# Mutants of a helical minibinder against an HTH cro/C1-type protein

The target was a protein containing a cro/C1-type helix-turn-helix (HTH) domain, a fold commonly associated with DNA binding.

Target sequence: MDTGTRLKLVRESYKLSQRELARRSGVTNATISLIEQNRVSPSVSSLKKLLEGIPMSLADFFTFDQPPREHQYVFRANEQPDLGRDGARLLLIGAALPSRQMRFLREQYAPGASSGDEPIVHSEGEECGLVTRGTVELTVDGQVSVLNPGDGYYFPTTLPHKFRNIGADEAEIISANTPANF

Starting minibinder, 94 residues: SVLERFERFLRRRLPGISPDDLRATVELFNALAQNPDLNDEGFQLLVNLDLGPPDDGGDGDEDDRDDRREFVELFREAKEEAREEARRRYGNLR

The two are predicted to dock like this:
């Protein structure tokens, strides 16, 4: 797909005529038509100005033939960045979404792995989750609980908390936090 | 920095580039280096917008091929820097 074809698709998806885009951007209707036919190649700054009439960022234009980030509702297993370390994987759902109000994770702990030696404390928020595989030791405010598959938890993250895989196999937790810090 | 090197690359490859175009091109390069949704088609579109379409082959333009290779290398380096920054920023996640 070339620049002109993509510009036409973008303009039409926002239900804008060439004339209306011209009015909004200050670029002539004739110039827009030539660009869409690939008879004129715009400069980057000219394209930026034109897209501001939609409005759309340059970056979004270059990723347009994928769902917009605000309209991406599905995140495949290979689209979940791993923010973990030291035997723990923290696979983040929706990492690139700009307006998240929660953090949703697939947490995977190798045998003996933990969230760290020290309990974690946040300045605000809540966490809840569910163990889907393995056996997890959860410590909240010094209270130790053993969670098996199907067991859930819910606590304010202002309390010190720690997770540890006490089983022989990989453990998995699905967790949600508010607020979204990433 | 990778962005300073990219700016110097653009000034050499496009000596008549306006200050507004230069700034916009560098900003776009950096934004897309940080964007996991950029696919090969989108990247090729970026290369072609900045450098023009490749020569149609046959005689081969050594300078144009070298410039495109340098663009790709700089973009790869920018992606690596963005990845490292993200790990530092979110290193205490959880």
């Amino acid at each position: 797909m070339d620049t002109g074809t993509r510009l036409k698709l973008v303009r039409e998806s926002y239900k804008l005529s060439q004339r209306e885009l011209a009015r909004r951007s200050g670029v002539t209707n004739a110039t827009i038509s030539l660009i869409e036919q690939n008879r004129v190649s715009p400069s980057v700054s000219s394209l930026k100005k034109l897209l501001e009439g939609i409005p759309m960022s340059l970056a979004d234009f270059f990723t347009f033939d994928q769902p917009p980030r605000e309209h991406q509702y599905v995140f495949r297993a290979n689209e979940q960045p791993d923010l973990g370390r030291d035997g723990a994987r923290l696979l983040l759902i929706g990492a690139a979404l700009p307006s998240r109000q929660m953090r949703f994770l697939r947490e995977q702990y190798a045998p003996g792995a933990s969230s760290g030696d020290e309990p974690i404390v946040h300045s605000e928020g809540e966490e809840c989750g569910l163990v889907t595989r393995g056996t997890v030791e959860l410590t909240v405010d010094g209270q130790v609980s053993v969670l098996n598959p199907g067991d859930g938890y819910y606590f304010p993250t202002t309390l010190p908390h720690k997770f540890r895989n006490i089983g022989a196999d990989e453990a998995e937790i699905i967790s949600a936090n508010t607020p979204a810090n990433f | 920095s990778v962005l300073e090197r990219f700016e110097r690359f653009l000034r050499r490859r496009l000596p008549g580039i306006s200050p507004d175009d230069l700034r916009a091109t560098v900003e776009l390069f950096n934004a897309l280096a940080q964007n996991p949704d950029l696919n090969d088609e989108g990247f090729q579109l970026l290369v072609n917008l900045d450098l023009g379409p490749p020569d149609d082959g046959g005689d081969g333009d050594e300078d144009d091929r070298d410039d495109r290779r340098e663009f790709v290398e700089l973009f790869r380096e920018a992606k690596e820097e963005a990845r490292e920054e993200a790990r530092r920023r979110y290193g205490n996640l959880r």

The site lay in the target's helical N-terminal region, where nonpolar V44, L58, A59 and F62 were bordered by polar residues including R6, S43, S45, K48 and T63. All structures and changes in binding described here came from computation, not measurement. Each mutant was made from the best design so far, called the template, and compared with it. Mutated positions always belong to the binder.

## D to G at position 50

D50, in the binder's third helix, only grazed the target's V44. With glycine there, the mutant came out far behind in the prediction. No reliable binding geometry emerged. So faint a contact hardly explains the loss, but glycine's flexibility may have destabilized the helix.

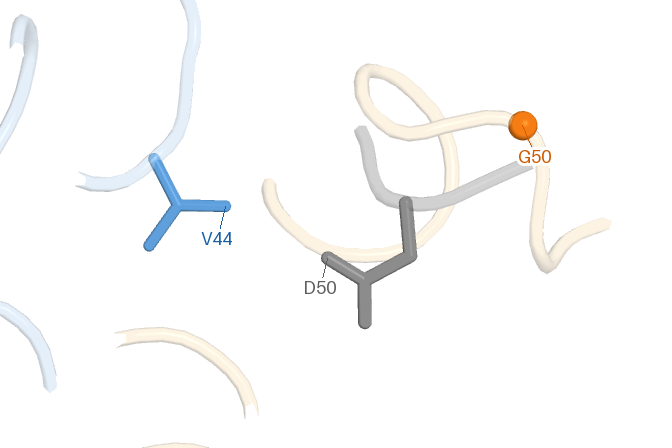
D to G at position 50 beside target V44, with the old side chain in gray, the new residue in orange and the target in blue. The close-ups each come from a single predicted structure, whose polar contacts are dashed; a bond that most other predictions lack is treated as absent in the text.

## E to Y at position 41

E41, in the third helix, rested against the target's M1 and formed a salt bridge with its R6, close to the like charge of its D65. Predicted affinity decreased sharply with tyrosine. The binder could not be placed with confidence, perhaps because a bulky, neutral ring fitted this charged rim poorly.

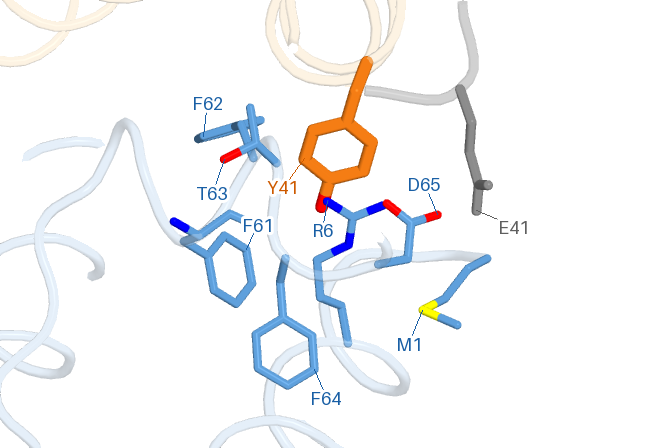
E to Y at position 41, with target M1, R6, F62 and D65.

## D to P at position 21 and L to V at position 49

D21, in the second helix, hydrogen-bonded to target S43 and S45, while L49, in the third, lay against target V44 and F62. The pair of mutations was computed to be highly unfavorable, and the complex was left ill-defined. Proline lacks aspartate's hydrogen-bonding side chain and valine has less reach than leucine, so either could have been responsible.

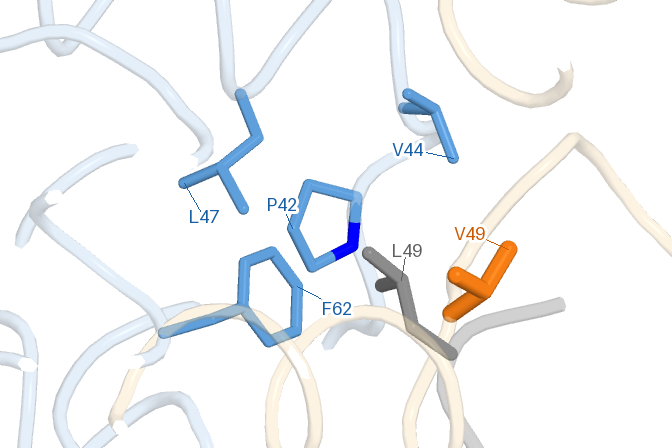
L to V at position 49, with target P42, V44, L47 and F62.

## D to H at position 37 and L to D at position 93

Both positions lay in loops. D37 touched target T63 and made a salt bridge with target R69, whereas L93 merely brushed target R103. This mutant was expected to be a much weaker binder. Its placement was uncertain, and the effects of the two mutations could not be separated.

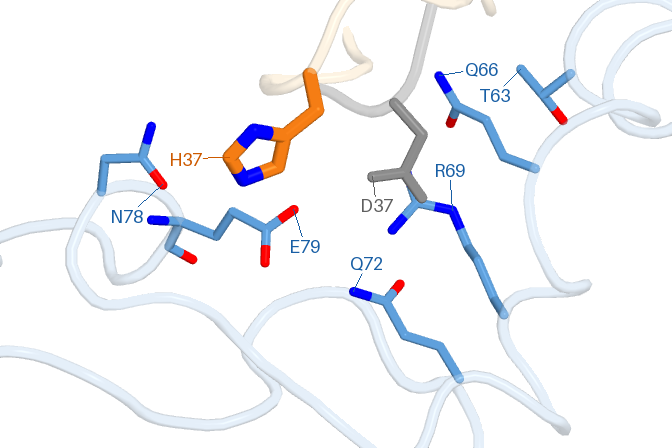
D to H at position 37, with target T63, Q66 and R69.

## L to S at position 32 and R to Q at position 94

L32, in the second helix, covered target A59 and F62. The terminal R94 reached a separate patch of the target, contacting L90, I120 and F163, pairing with the charges of E107 and E127, and hydrogen-bonding to Y109. The modelled interface deteriorated greatly, and no dependable arrangement remained. Lost nonpolar contact, lost charge pairing or both may have been the cause.

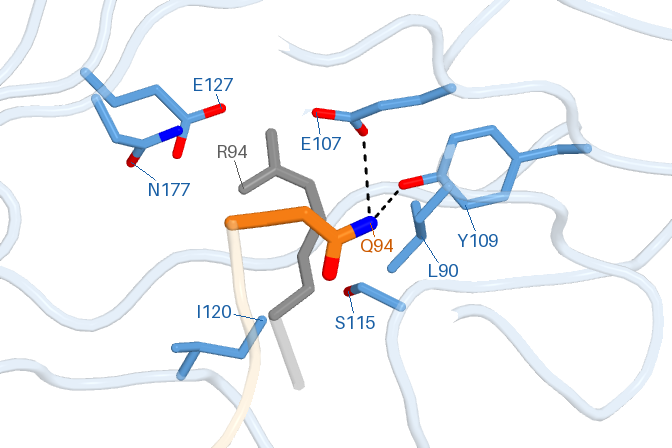
R to Q at position 94, with target L90, E107, Y109, I120 and E127.

## L to R at position 38

The loop residue L38 leaned on the target's F62 and T63. Arginine was computed to be unfavorable. Its contacts could not be established, but a charged group was probably a poor replacement for leucine beside an aromatic ring.

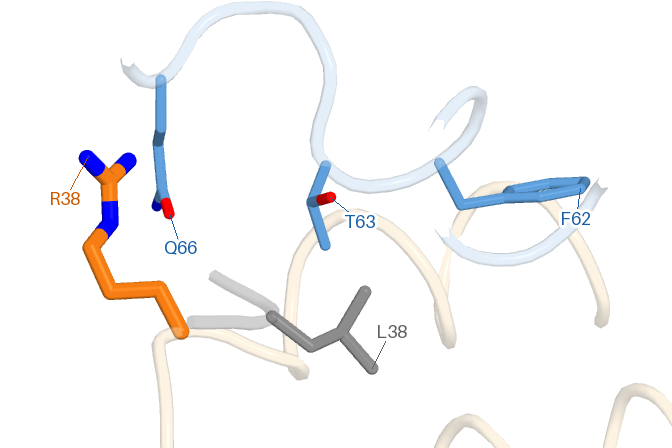
L to R at position 38, with target F62, T63 and Q66.

## P to W at position 36

P36, in the same loop, had no consistent contact with the target. Tryptophan left predicted affinity about the same and was not retained. The new ring met target L83, and binder R83 gained a hydrogen bond to the backbone of target D82. However, binder R87 approached the like-charged R85 of the target, possibly offsetting those gains.

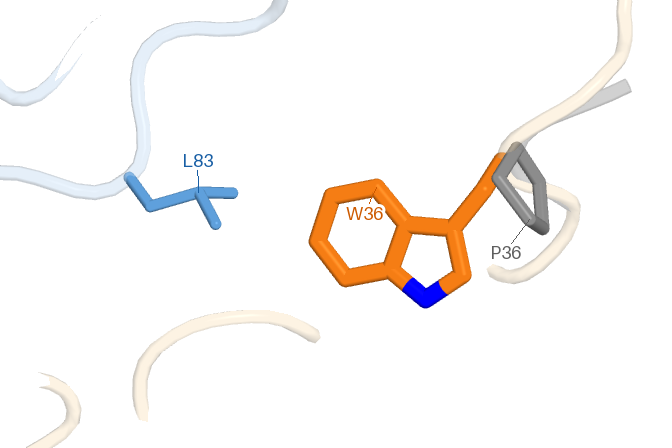
P to W at position 36, with target L83.

## D to V at position 21

Here D21, the hydrogen-bonding partner of target S43 and S45, was replaced alone. The mutant came out behind in the prediction, without a well-defined position on the target. Valine's side chain cannot accept hydrogen bonds, which suggests that the serines needed a polar partner.

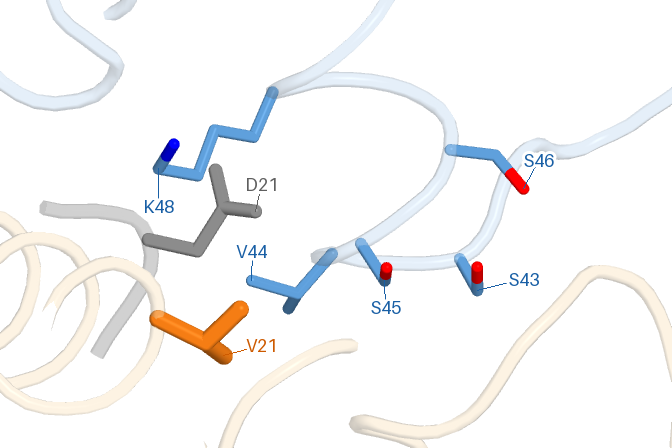
D to V at position 21, with target S43, V44 and S45.

## L to Y at position 38

This mutation put an aromatic ring where L38 had met target F62 and T63. Predicted affinity decreased. Tyrosine found no lasting contact, and binder L32 lost its hold on target A59 and F62. Binder L28 did reach target A59, and binder R87 reached target G84 and R85, but these gains apparently did not make up for the disturbed packing.

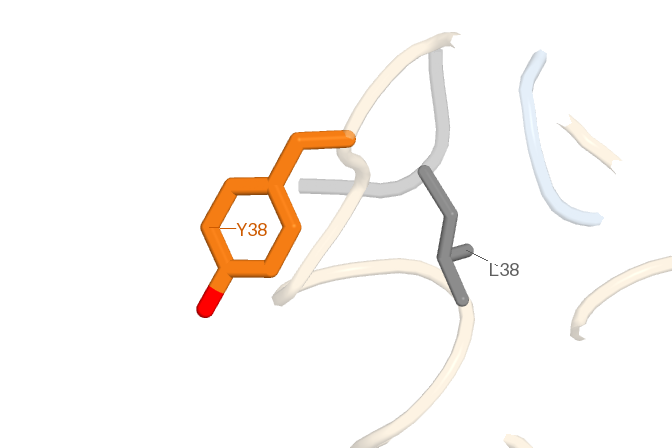
L to Y at position 38, with no target residue near enough to be drawn.

## L to V at position 46

L46, in the third helix, sat against the target's F62. With valine, the modelled interface deteriorated severely. No trustworthy complex was obtained. Valine is shorter and less suited to helices, so it may have fallen short of the ring or loosened the helix.

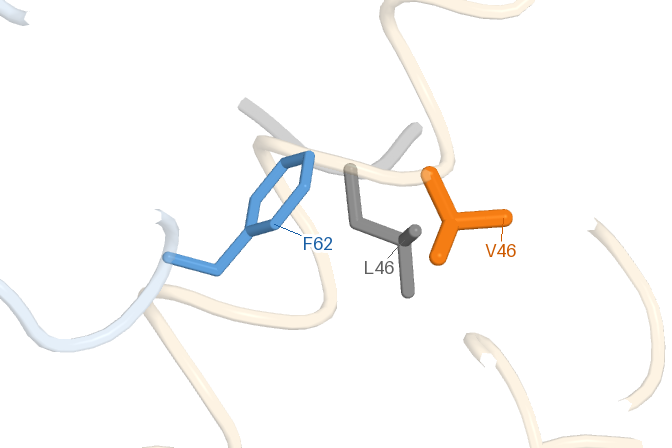
L to V at position 46, with target F62.

## L to F at position 46

The same leucine, in contact with target F62, was exchanged for phenylalanine. This mutant came out far ahead in the prediction and became the template. F46 kept the contact with F62, and binder L49 now also touched target P42. The larger, aromatic side chain probably filled the space better, a reading consistent with the result for the smaller valine.

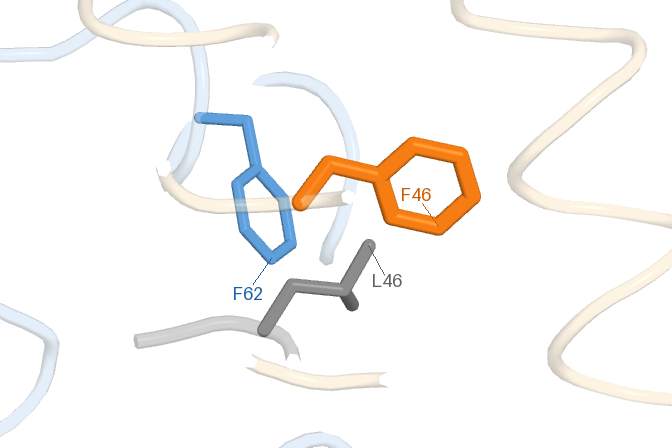
L to F at position 46, with target F62.

## D to R at position 37

In the template carrying F46, the loop residue D37 touched target T63 and paired with target R69. Reversing its charge was computed to be favorable, and the mutation was carried forward. R37 gave up that salt bridge but still met T63 and hydrogen-bonded to the backbone of target A96. Arginine's length may have brought more partners within reach.

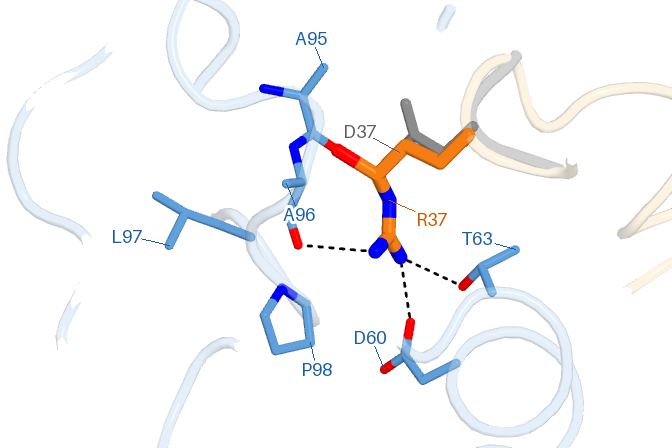
D to R at position 37, with target D60, T63 and A96.

## F to P at position 46

The template's F46 rested on target F62. With proline in its place, the mutant was expected to be a far weaker binder. Its binding mode was unresolved. Proline removed both the aromatic ring and a backbone hydrogen-bond donor, probably costing packing and distorting the third helix.

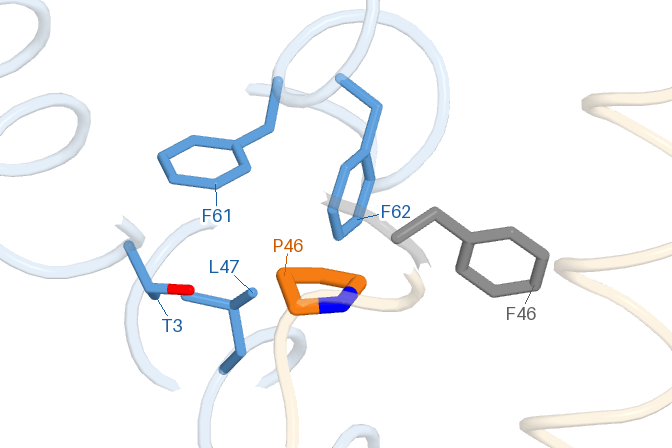
F to P at position 46, with target T3, L47, F61 and F62.

## A to N at position 24 and N to D at position 35

A24, in the second helix, made only glancing contact with target V44 and S45, as did the loop residue N35 with target A59 and T63. The modelled interface improved, and both mutations entered the template. N24 hydrogen-bonded to target S45 and K48, and the backbones of binder D20 and D21 gained hydrogen bonds to S45. D35 remained peripheral. The extended polar network offers a plausible explanation, although neither mutation was examined alone.

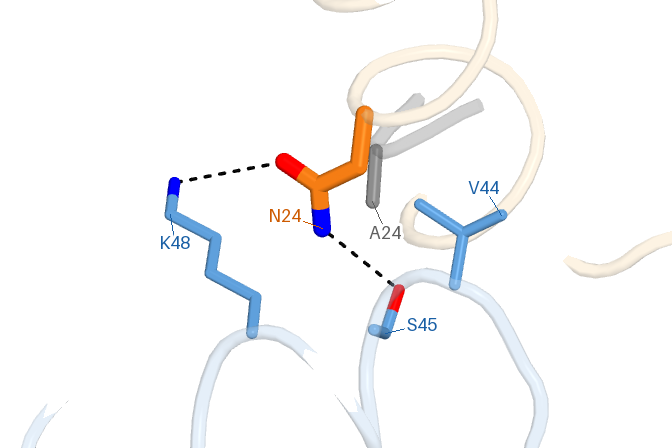
A to N at position 24, with target V44, S45 and K48.

## D to H at position 21 and L to Q at position 45

D21 bonded to target S43 and S45, while L45, in the third helix, nestled among target D2, T3, R6 and F62. Predicted affinity decreased steeply. H21 lay against target V44 and lost the serine bonds. Q45 touched target M1, R6 and F62, hydrogen-bonding to R6 and the M1 backbone. These and other new contacts seemingly could not replace the serine bonds, leucine's nonpolar surface or both.

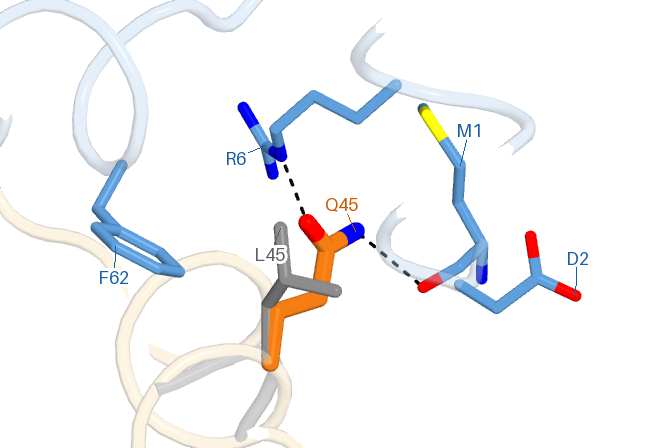
L to Q at position 45, with target M1, D2, R6 and F62.

## D to Y at position 21 and F to Y at position 46

Tyrosines replaced D21, which engaged target S43 and S45, and F46, which met target F62. The prediction put this mutant far behind, with no convincing placement. A ring at position 21 may have disrupted the polar network, or a hydroxyl at position 46 may have been costly to bury.

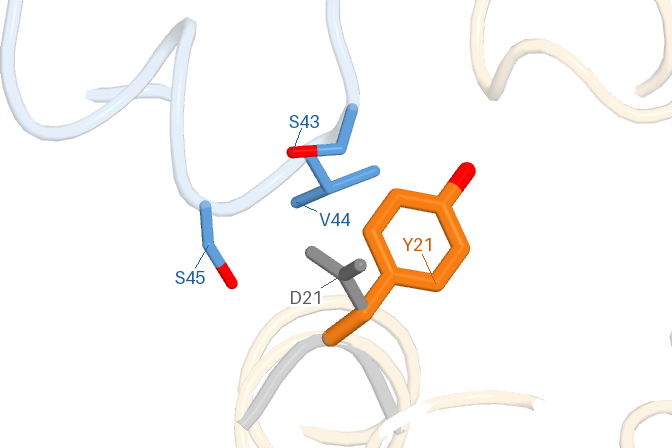
D to Y at position 21, with target S43, V44 and S45.

## D to E at position 20

D20, in the second helix, hydrogen-bonded through its backbone to target S45. Glutamate was computed to be roughly neutral, so the template kept aspartate. E20 rested against S45 instead of bonding to it, apparently an even exchange between residues of the same charge.

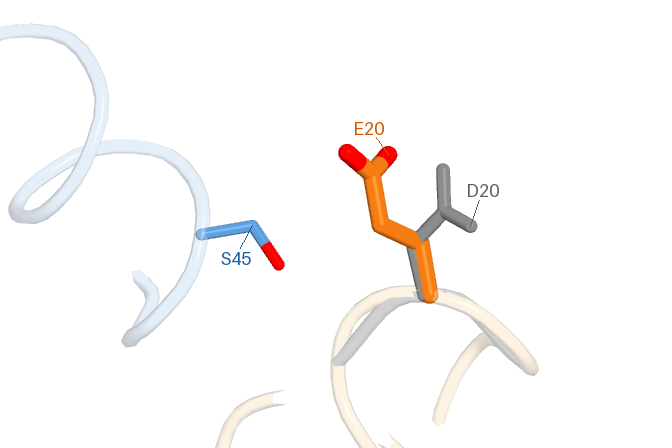
D to E at position 20, with target S45.

## D to H at position 20 and L to K at position 49

D20 offered its backbone to target S45, and L49 contacted target P42, V44 and F62. A much weaker binder was expected from this combination, and the template stood. The new contacts could not be assigned reliably. Placing lysine's charge in a nonpolar patch was a likely cause, though histidine may have contributed.

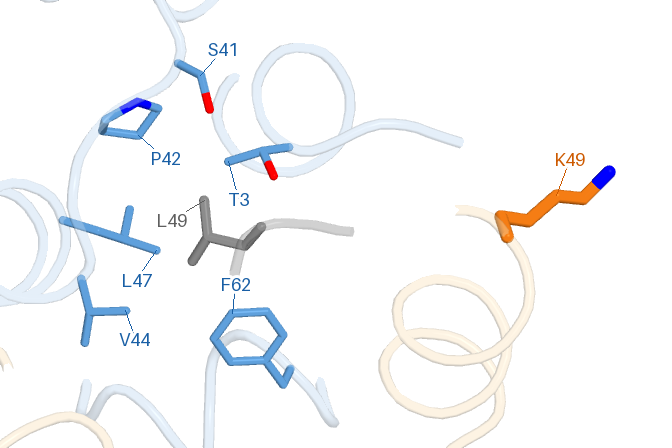
L to K at position 49, with target P42, V44, L47 and F62.

## The resulting design

The best design carried L to F at position 46, D to R at position 37, A to N at position 24 and N to D at position 35. It came out far ahead of the starting binder in the prediction, with a confidently modelled interface.

Final sequence: SVLERFERFLRRRLPGISPDDLRNTVELFNALAQDPRLNDEGFQLFVNLDLGPPDDGGDGDEDDRDDRREFVELFREAKEEAREEARRRYGNLR

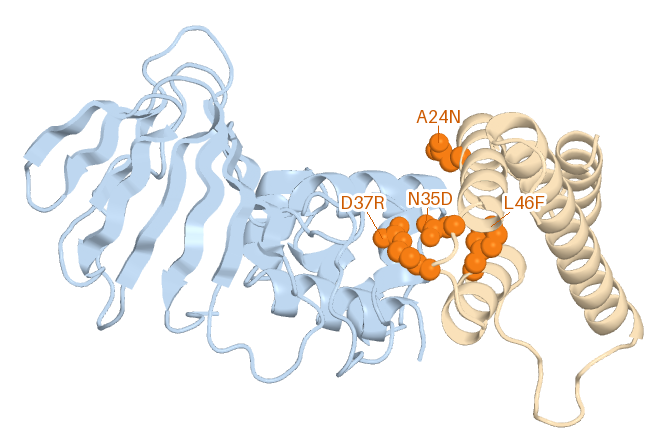
The whole final complex, with the target in pale blue, the binder in pale orange and the side chains that differ from the start as orange spheres.

## What the target wants from a binder

The predictions favored a nonpolar cluster around target F62, supplied by binder L28, L32, L45, F46 and L49. At position 46, phenylalanine was much preferred to leucine, and leucine to valine. Beside this cluster, they favored short polar side chains: binder D21 facing target S43 and S45, and binder N24, introduced together with D35, facing target S45 and K48.

In the binder's loop, leucine suited position 38 and arginine suited position 37, where it touched target T63 and, in the final model, formed a salt bridge with target D60. Tryptophan at position 36 and glutamate at position 20 made little difference.

The predictions argued against glycine at position 50, proline or valine at 46, valine at 21, tyrosine at 41, and arginine or tyrosine at 38. Polar or charged replacements for binder L32, L45 and L49 also fared poorly, though only paired mutants tested them. Overall, the favored binder kept its helices intact, covered the target's F62 with closely fitting nonpolar side chains, and offered compact hydrogen-bonding partners to the neighboring serines.